# Minibinder variants against a DUF3224 domain-containing protein

Target, a bacterial DUF3224 domain-containing protein: MKNHQLTAQGTFEVKLTPEGEDKVGGIIFGKYSVEKKFRGDLEAASTVDMLSATSDDGSGAYVAIERVNGTLHGRSGSFVLMHNGTRTKTSQQLTITAVPGCGAGELVGLEGTMTINIVEGEHFYDFEYSLPK

Starting binder: SPPRRFTRESLELFKRAARRRIKSRKLAEMFISVAEEFYRRYPGASVDSAIAAVYAAFLALGPLSPEERRALDEALEEVRR

Folding the sequences together gives this model.
Amino acid sequence: MKNHQLTAQGTFEVKLTPEGEDKVGGIIFGKYSVEKKFRGDLEAASTVDMLSATSDDGSGAYVAIERVNGTLHGRSGSFVLMHNGTRTKTSQQLTITAVPGCGAGELVGLEGTMTINIVEGEHFYDFEYSLPK
Amino acid sequence: SPPRRFTRESLELFKRAARRRIKSRKLAEMFISVAEEFYRRYPGASVDSAIAAVYAAFLALGPLSPEERRALDEALEEVRR
């Protein structure tokens, strides 16, 4: 049976806190925590555990696990997002996807992909997701 | 020689450069707050480490336009000098 694809939209606020670093061979390895507050179709708070590597020329990458708790289109529960981001001098990419098997409450079985965008300093999300029937 | 420290003077230089170069005031203040938090938490850390923290925020917050990206890069380069 095919799940119905839904789109949740809104804004979020973030606070990034450095938690530690190490420098090896011109590369800085960082640990950060990020707190988010989501508003709109997703009304939730999240915590993000982030690891990064940044080279001398500013190129780098990060990975993260984000734990989200709240309501998604009125369904209460929790879920987990995984992040993969890279940046070079001329490019950037970011993927954020739901971690399999980590939905809970009314969100068991959640699958999805989130994109984020910045418009005039405001942070927006689009979460394309599905739930099993 | 040891790496250059991220001092109060470095922080103030970054704040002025970010406000001057980044057109979106909200975006500039967000990067400034990361640098302020870094300064507060890690006294004695290097300029390079502070720059990495700002770039980590950039990576986590979503894509910047090419203009915004150049502005951030240039503001951070002022601090590196």

All structures and binding outcomes here are computed predictions, and none comes from an experiment.

## Lys26→Thr + Phe38→Met + Gly62→Trp

Given Lys26→Thr + Phe38→Met + Gly62→Trp, the starting binder is predicted to bind the target worse. Thr26 loses the salt bridge to target Glu122, and Met38 gives up the ring's contact with target Pro18. Trp62 reaches target Arg87 and Gln92 through Leu94, but the three effects cannot be separated. The start remains the running best.

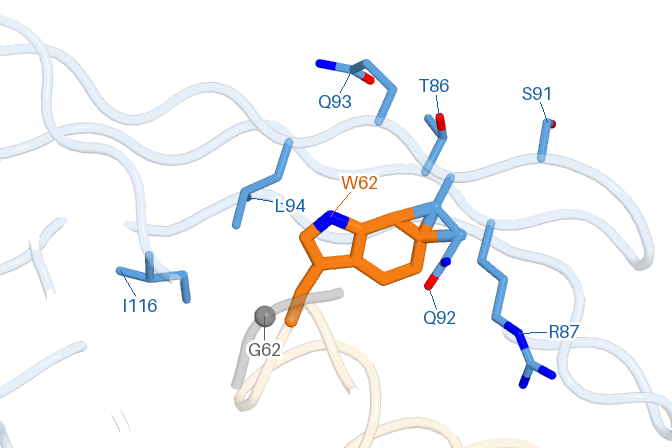
Gly62→Trp near target Arg87, Gln92 and Leu94, with the old side chain gray, the new one orange and target residues blue. Each close-up shows one of several predicted models, with close polar atoms joined by dashes; the discussion ignores those that don't recur across predictions.

## Leu61→Phe

If the binder takes on Leu61→Phe, its engagement with the target is expected to be enhanced. This helix 3 position keeps its contacts with target Val14 and His123 and adds a backbone hydrogen bond to His123, which binder Met30 now also meets. The flat ring may fill this site better than leucine. The swap is carried forward.

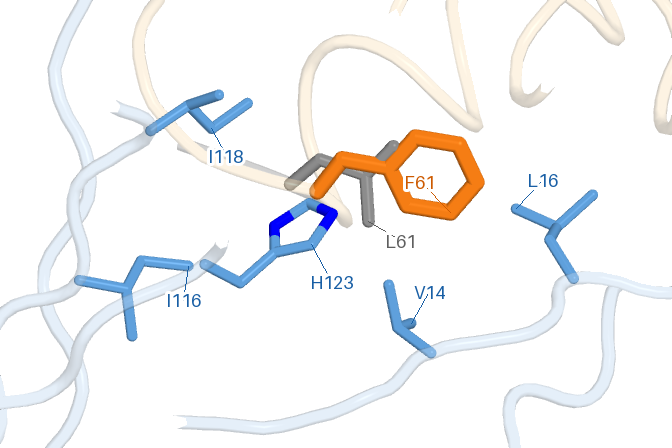
Leu61→Phe beside target Val14, Leu16 and His123.

## Glu37→Met + Gly62→Val

The predicted effect of Glu37→Met + Gly62→Val on binding is strongly unfavorable. Met37, in helix 2, loses glutamate's close fit against target Thr17 and Pro18, while Val62 only grazes target Gln92. Neighboring binder Phe61 loses its backbone hydrogen bond, so branched valine may distort a loop shape that glycine permits.

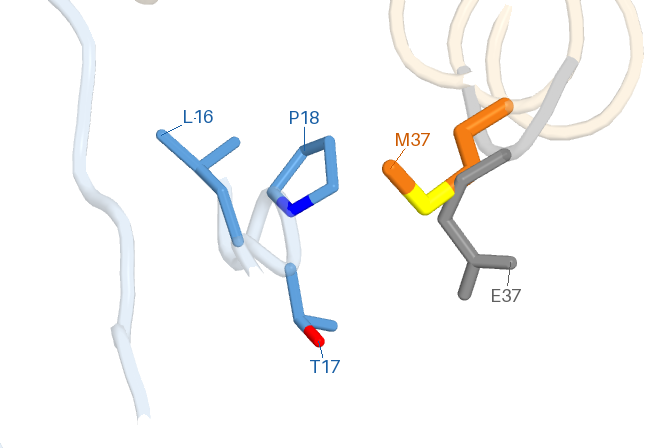
Glu37→Met beside target Leu16, Thr17 and Pro18.

## Glu37→Asp + Ala57→Leu + Leu59→Gln

With Glu37→Asp + Ala57→Leu + Leu59→Gln, the modelled complex seems more loosely bound. The shorter Asp37 leaves target Thr17 and Pro18, while Leu57 settles against target Leu16. Gln59 trades contact with target Ala61 for hydrogen bonds to target Arg87 and the Thr86 backbone. No single swap can be blamed.

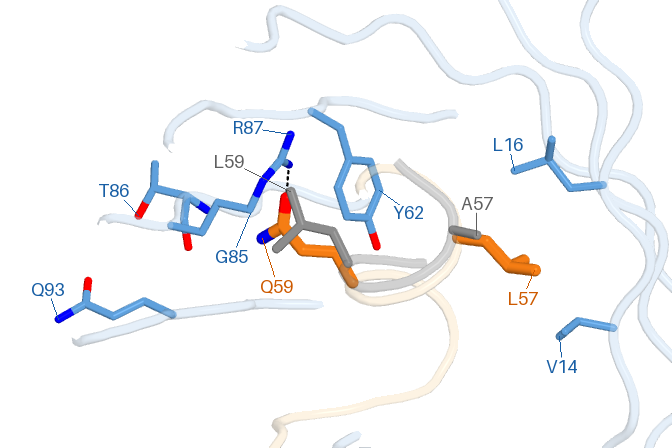
Leu59→Gln and Ala57→Leu with target Leu16, Tyr62, Thr86 and Arg87.

## Ala60→Tyr

Variant Ala60→Tyr is predicted to behave as a severely compromised binder. Alanine, in helix 3, rests against target Met50. Tyrosine extends to target Val34, Tyr62 and His83, among others, and hydrogen-bonds to Lys36. However, binder Phe61 slips off target His123, and binder Pro63 leaves target Ile116 and Asn117, suggesting that the bulky ring displaces its neighbors.

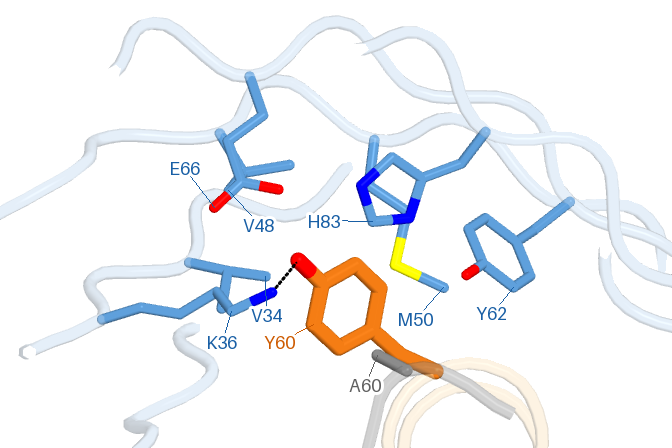
Ala60→Tyr among target Lys36, Met50, Tyr62 and His83.

## Ala52→Asn + Ala53→Ile + Phe61→Ser

Applied to this binder, Ala52→Asn + Ala53→Ile + Phe61→Ser is predicted to be highly detrimental to binding. Asn52 hydrogen-bonds to target Thr54, and Ile53 reaches target Leu16 and Pro18. Ser61 hydrogen-bonds to target His123 but no longer covers Val14. Both the missing ring and crowding along helix 3 are plausible causes.

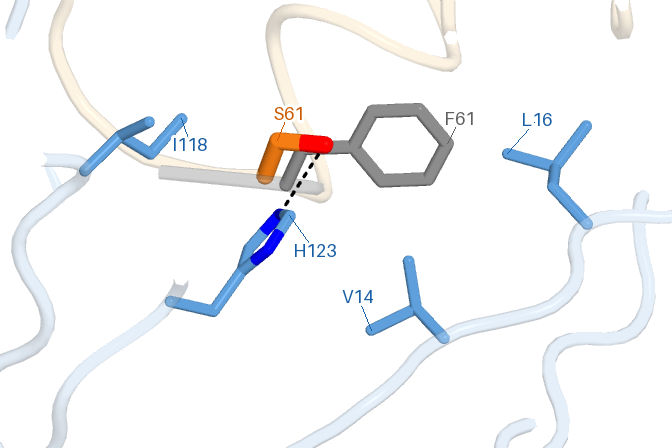
Phe61→Ser beside target Val14, Ile118 and His123.

## Lys26→Arg

Given Lys26→Arg, the binder is expected to bind about as well as the running best. Lysine, in helix 2, lies against target Gly121 and Glu122, whereas arginine keeps only Gly121. The retained positive charge may explain the tolerance. Lys26 stays.

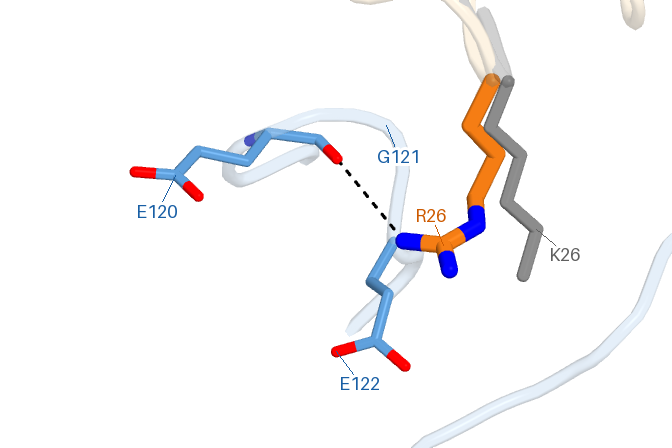
Lys26→Arg beside target Glu120, Gly121 and Glu122.

## Ser49→Lys

If the binder takes on Ser49→Lys, its engagement is predicted to be enhanced. Serine hydrogen-bonds to target Glu21, whereas lysine lies along that residue, where its positive charge probably suits the acidic surroundings. Nearby in helix 3, binder Asp48 settles against target Lys23 and Ile28, and the binder's Ala53 backbone bonds to Glu21. This variant becomes the running best.

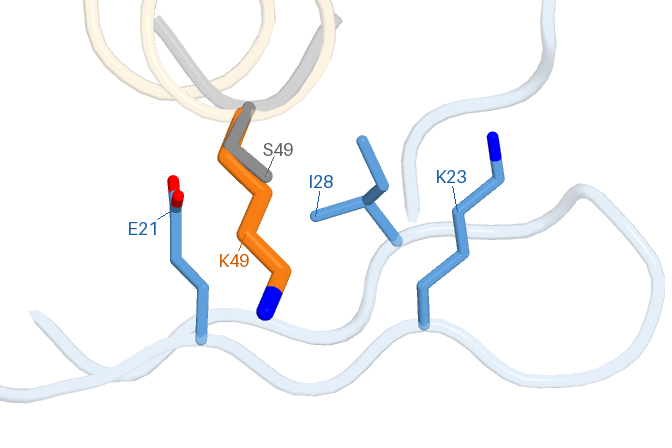
Ser49→Lys near target Glu21, Lys23 and Ile28.

## Lys49→Asn

The computed effect of Lys49→Asn is unfavorable. The shorter, neutral side chain only brushes target Glu21, and binder Asp48 loses its close fit with target Lys23 and Ile28. This supports a role for lysine's length, charge or both.

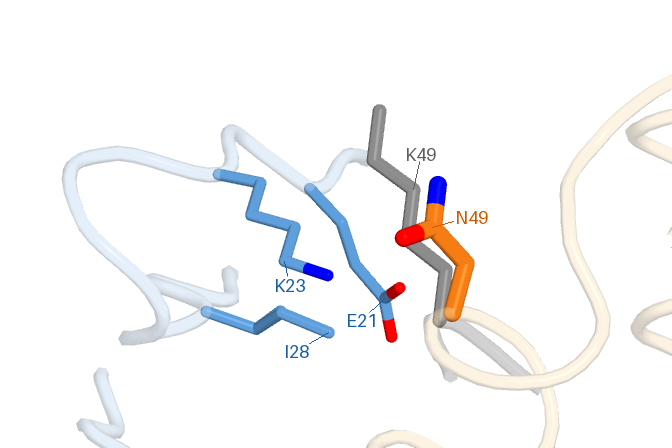
Lys49→Asn near target Glu21, Lys23 and Ile28.

## Tyr42→Leu + Leu59→Glu

With Tyr42→Leu + Leu59→Glu, the modelled complex seems about as tightly bound. Loop residue Leu42 meets target Gly20 but lacks tyrosine's hydrogen bonds to the target backbone. Glu59 leaves target Ala61 and Thr86 and forms a salt bridge with Arg87. The swaps may offset each other or each matter little, and neither is kept.

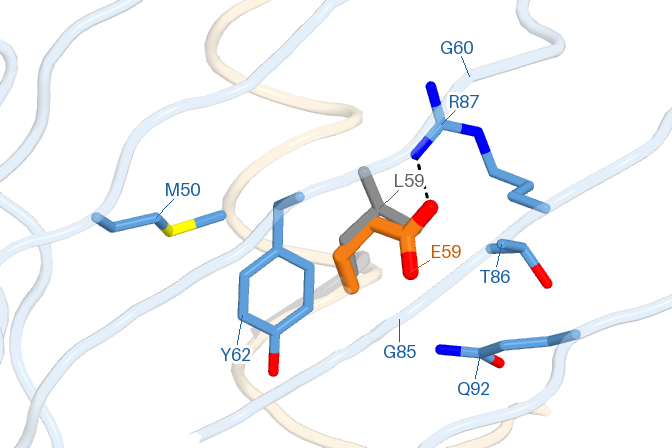
Leu59→Glu near target Tyr62, Thr86 and Arg87.

## Arg80→Asn

Variant Arg80→Asn is expected to behave much like the running best. Arginine, in helix 4, only skims target Asp56, and asparagine makes no lasting contact, so there appears to be little to lose. Arg80 stays.

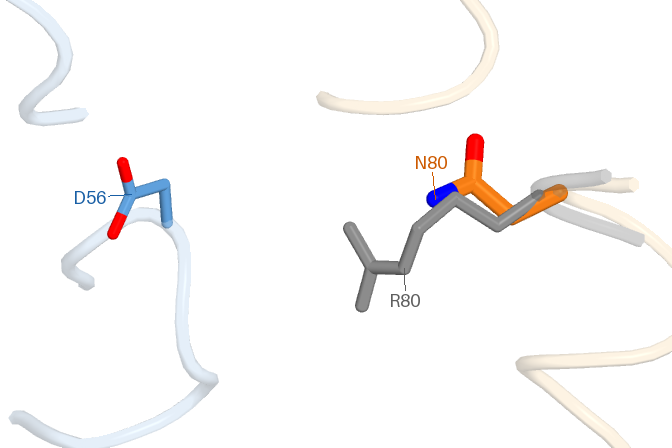
Arg80→Asn near target Asp56.

## Asp73→Ile

Asp73→Ile is predicted to be roughly neutral for binding. It replaces a salt bridge from helix 4 to target Arg87 with a glancing contact. The bridge may contribute little overall, as is common when water competes for both charges. Asp73 stays.

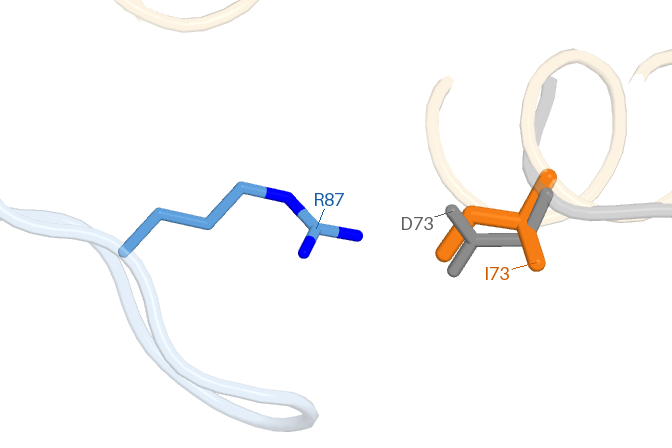
Asp73→Ile near target Arg87.

## Ala60→Asp + Phe61→Asp

Given Ala60→Asp + Phe61→Asp, the binder is predicted to bind worse. Asp60 exchanges contact with target Met50 for a salt bridge to Lys36 and hydrogen bonds to Tyr62 and His83. Asp61 loses the ring's contacts with target Val14 and Leu16. The new polar bonds probably fail to repay the lost packing and the cost of stripping water from adjacent carboxylates.

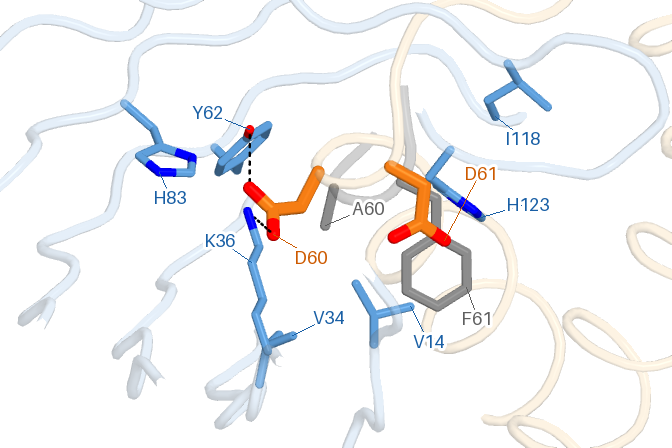
Ala60→Asp and Phe61→Asp with target Val14, Lys36, Tyr62 and His123.

## Leu59→Met + Arg69→Ser

If the binder takes on Leu59→Met + Arg69→Ser, its engagement is expected to be enhanced. Flexible Met59 keeps target Ala61, Tyr62 and Arg87 and exchanges Thr86 for Gly60. In helix 4, Ser69 gives up arginine's hydrogen bonds to the target backbone but bonds to target Arg87, plausibly relieving repulsion between the arginines. Both swaps are carried forward, their separate contributions unknown.

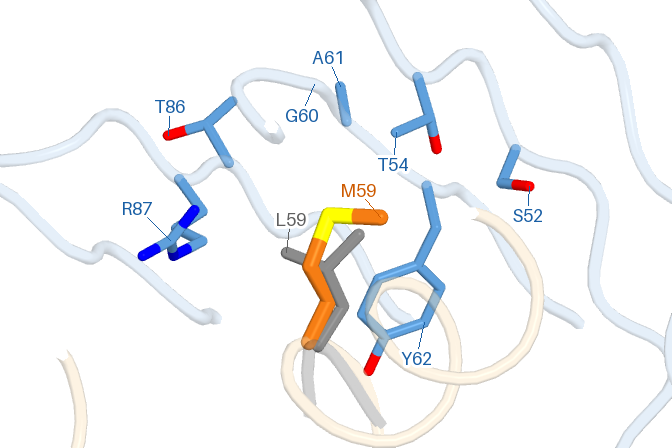
Leu59→Met among target Gly60, Ala61, Tyr62 and Arg87.

## Ala53→Tyr + Gly62→Met + Ser69→Tyr

The prediction for Ala53→Tyr + Gly62→Met + Ser69→Tyr is strongly unfavorable. Tyr53 reaches target Leu16, Pro18 and Tyr32 but loses the backbone hydrogen bond to Glu21. Met62 presses against target Ile118 and His123, and Tyr69 meets target Arg87 without serine's hydrogen bond. Together, the larger side chains may prevent close seating.

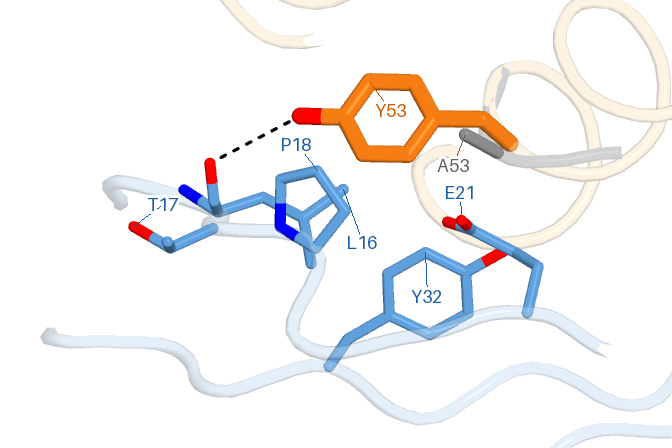
Ala53→Tyr among target Leu16, Pro18, Glu21 and Tyr32.

## Arg41→Lys + Ala52→Phe

With Arg41→Lys + Ala52→Phe, the modelled complex seems much more loosely bound. Lys41 reproduces arginine's contacts, including the salt bridge to target Glu19. Phe52 extends beyond target Ile28 and Thr54 to Ser55 and Asp56, while binder Asp48 and Tyr55 lose contacts. Crowding at position 52 is the likelier cause, although it is not tested alone.

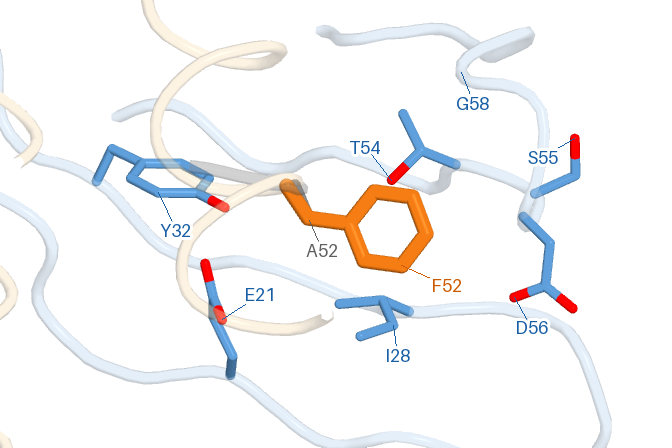
Ala52→Phe near target Ile28, Thr54, Ser55 and Asp56.

## Tyr42→Phe

Variant Tyr42→Phe is predicted to be roughly equivalent to the running best. Removing the hydroxyl ends hydrogen bonding to the backbone of target Pro18, Glu19 and Gly20, but the ring lies against that same stretch, which apparently suffices. The running best is unchanged.

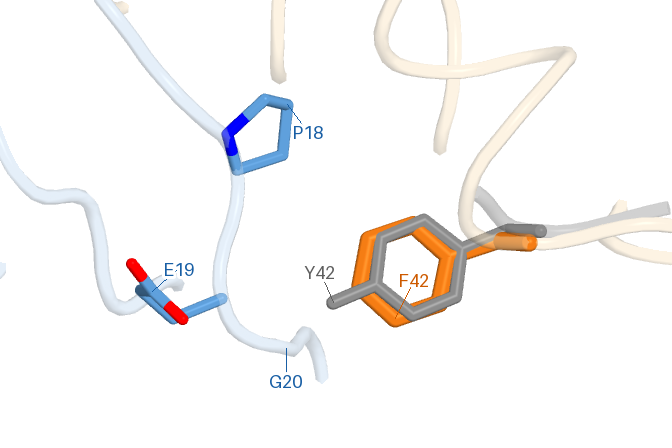
Tyr42→Phe beside target Pro18, Glu19 and Gly20.

## Leu27→Phe + Lys49→Trp + Leu64→Gln

Leu27→Phe + Lys49→Trp + Leu64→Gln is predicted to be detrimental to binding. Phe27 still meets target Ile118, and Gln64 keeps the backbone hydrogen bond to target Gln92. Trp49 spreads over target Pro18 through Glu21 but removes a positive charge beside acidic residues, which may account for the decline.

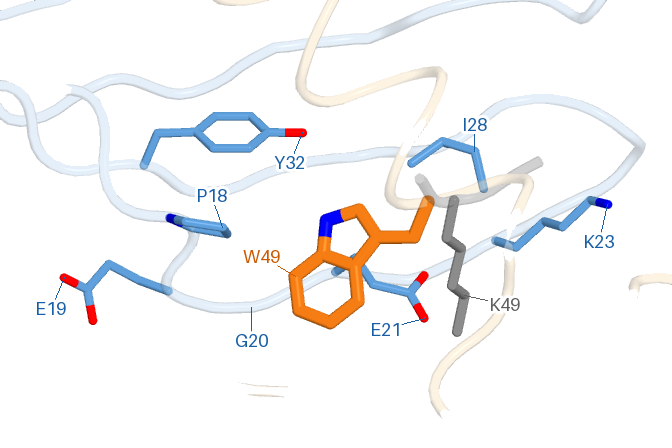
Lys49→Trp near target Pro18, Glu19, Gly20 and Glu21.

## Met30→Glu + Tyr42→Phe + Phe58→Ala

Given Met30→Glu + Tyr42→Phe + Phe58→Ala, the binder is predicted to bind better. Glu30 adds a hydrogen bond to target His123, despite the like charge of nearby target Glu13. Ala58 trades ring contacts with target Arg87 and Gln92 for a backbone hydrogen bond to Gln92. In helix 2, binder Lys26 and Glu37 gain salt bridges to target Glu13 and Lys15, respectively. Since Tyr42→Phe alone is about neutral, the benefit probably involves one or both other swaps. All three are kept.

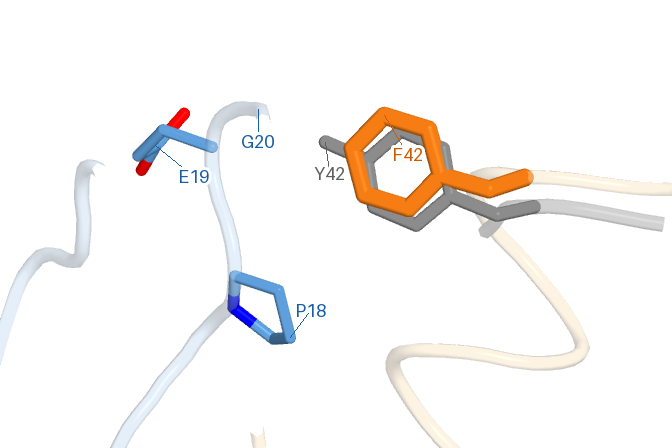
Tyr42→Phe with target Pro18, Glu19 and Gly20.

## Met30→Glu + Tyr42→Phe + Ser49→Lys + Phe58→Ala + Leu59→Met + Leu61→Phe + Arg69→Ser

The overall best carries these seven swaps and is predicted to bind far better than the start, with a confidently modelled interface.

Final binder: SPPRRFTRESLELFKRAARRRIKSRKLAEEFISVAEEFYRRFPGASVDKAIAAVYAAAMAFGPLSPEESRALDEALEEVRR

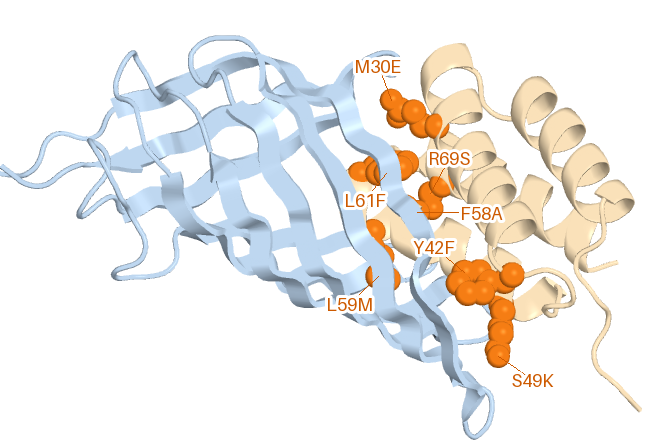
The final complex, with the target pale blue, the binder pale orange and side chains that differ from the start as orange spheres.

## What the predictions favor

The predictions favor an interface centered on binder helix 3. Position 61 suits an aromatic ring against target Val14, Leu16 and His123, and position 49 suits lysine beside target Glu21; single swaps support both. Near target Arg87, binder Met59 with a small, neutral Ser69 is favored as a pair. Helix 2 adds salt bridges through binder Lys26, Glu37 and Arg41, and Glu30 with Ala58 is favored in combination. Position 42 accepts tyrosine or phenylalanine, while 73 and 80 tolerate the swaps tried.

The predictions disfavor bulk at binder Ala60 and asparagine in place of Lys49. Less certainly, because the swaps come in groups, they also disfavor enlarging Ala52, Ala53 or Gly62 and placing small polar residues at 61. Small side chains seem to let the helix lie close to the target, and extra contacts from larger ones do not by themselves improve predicted binding.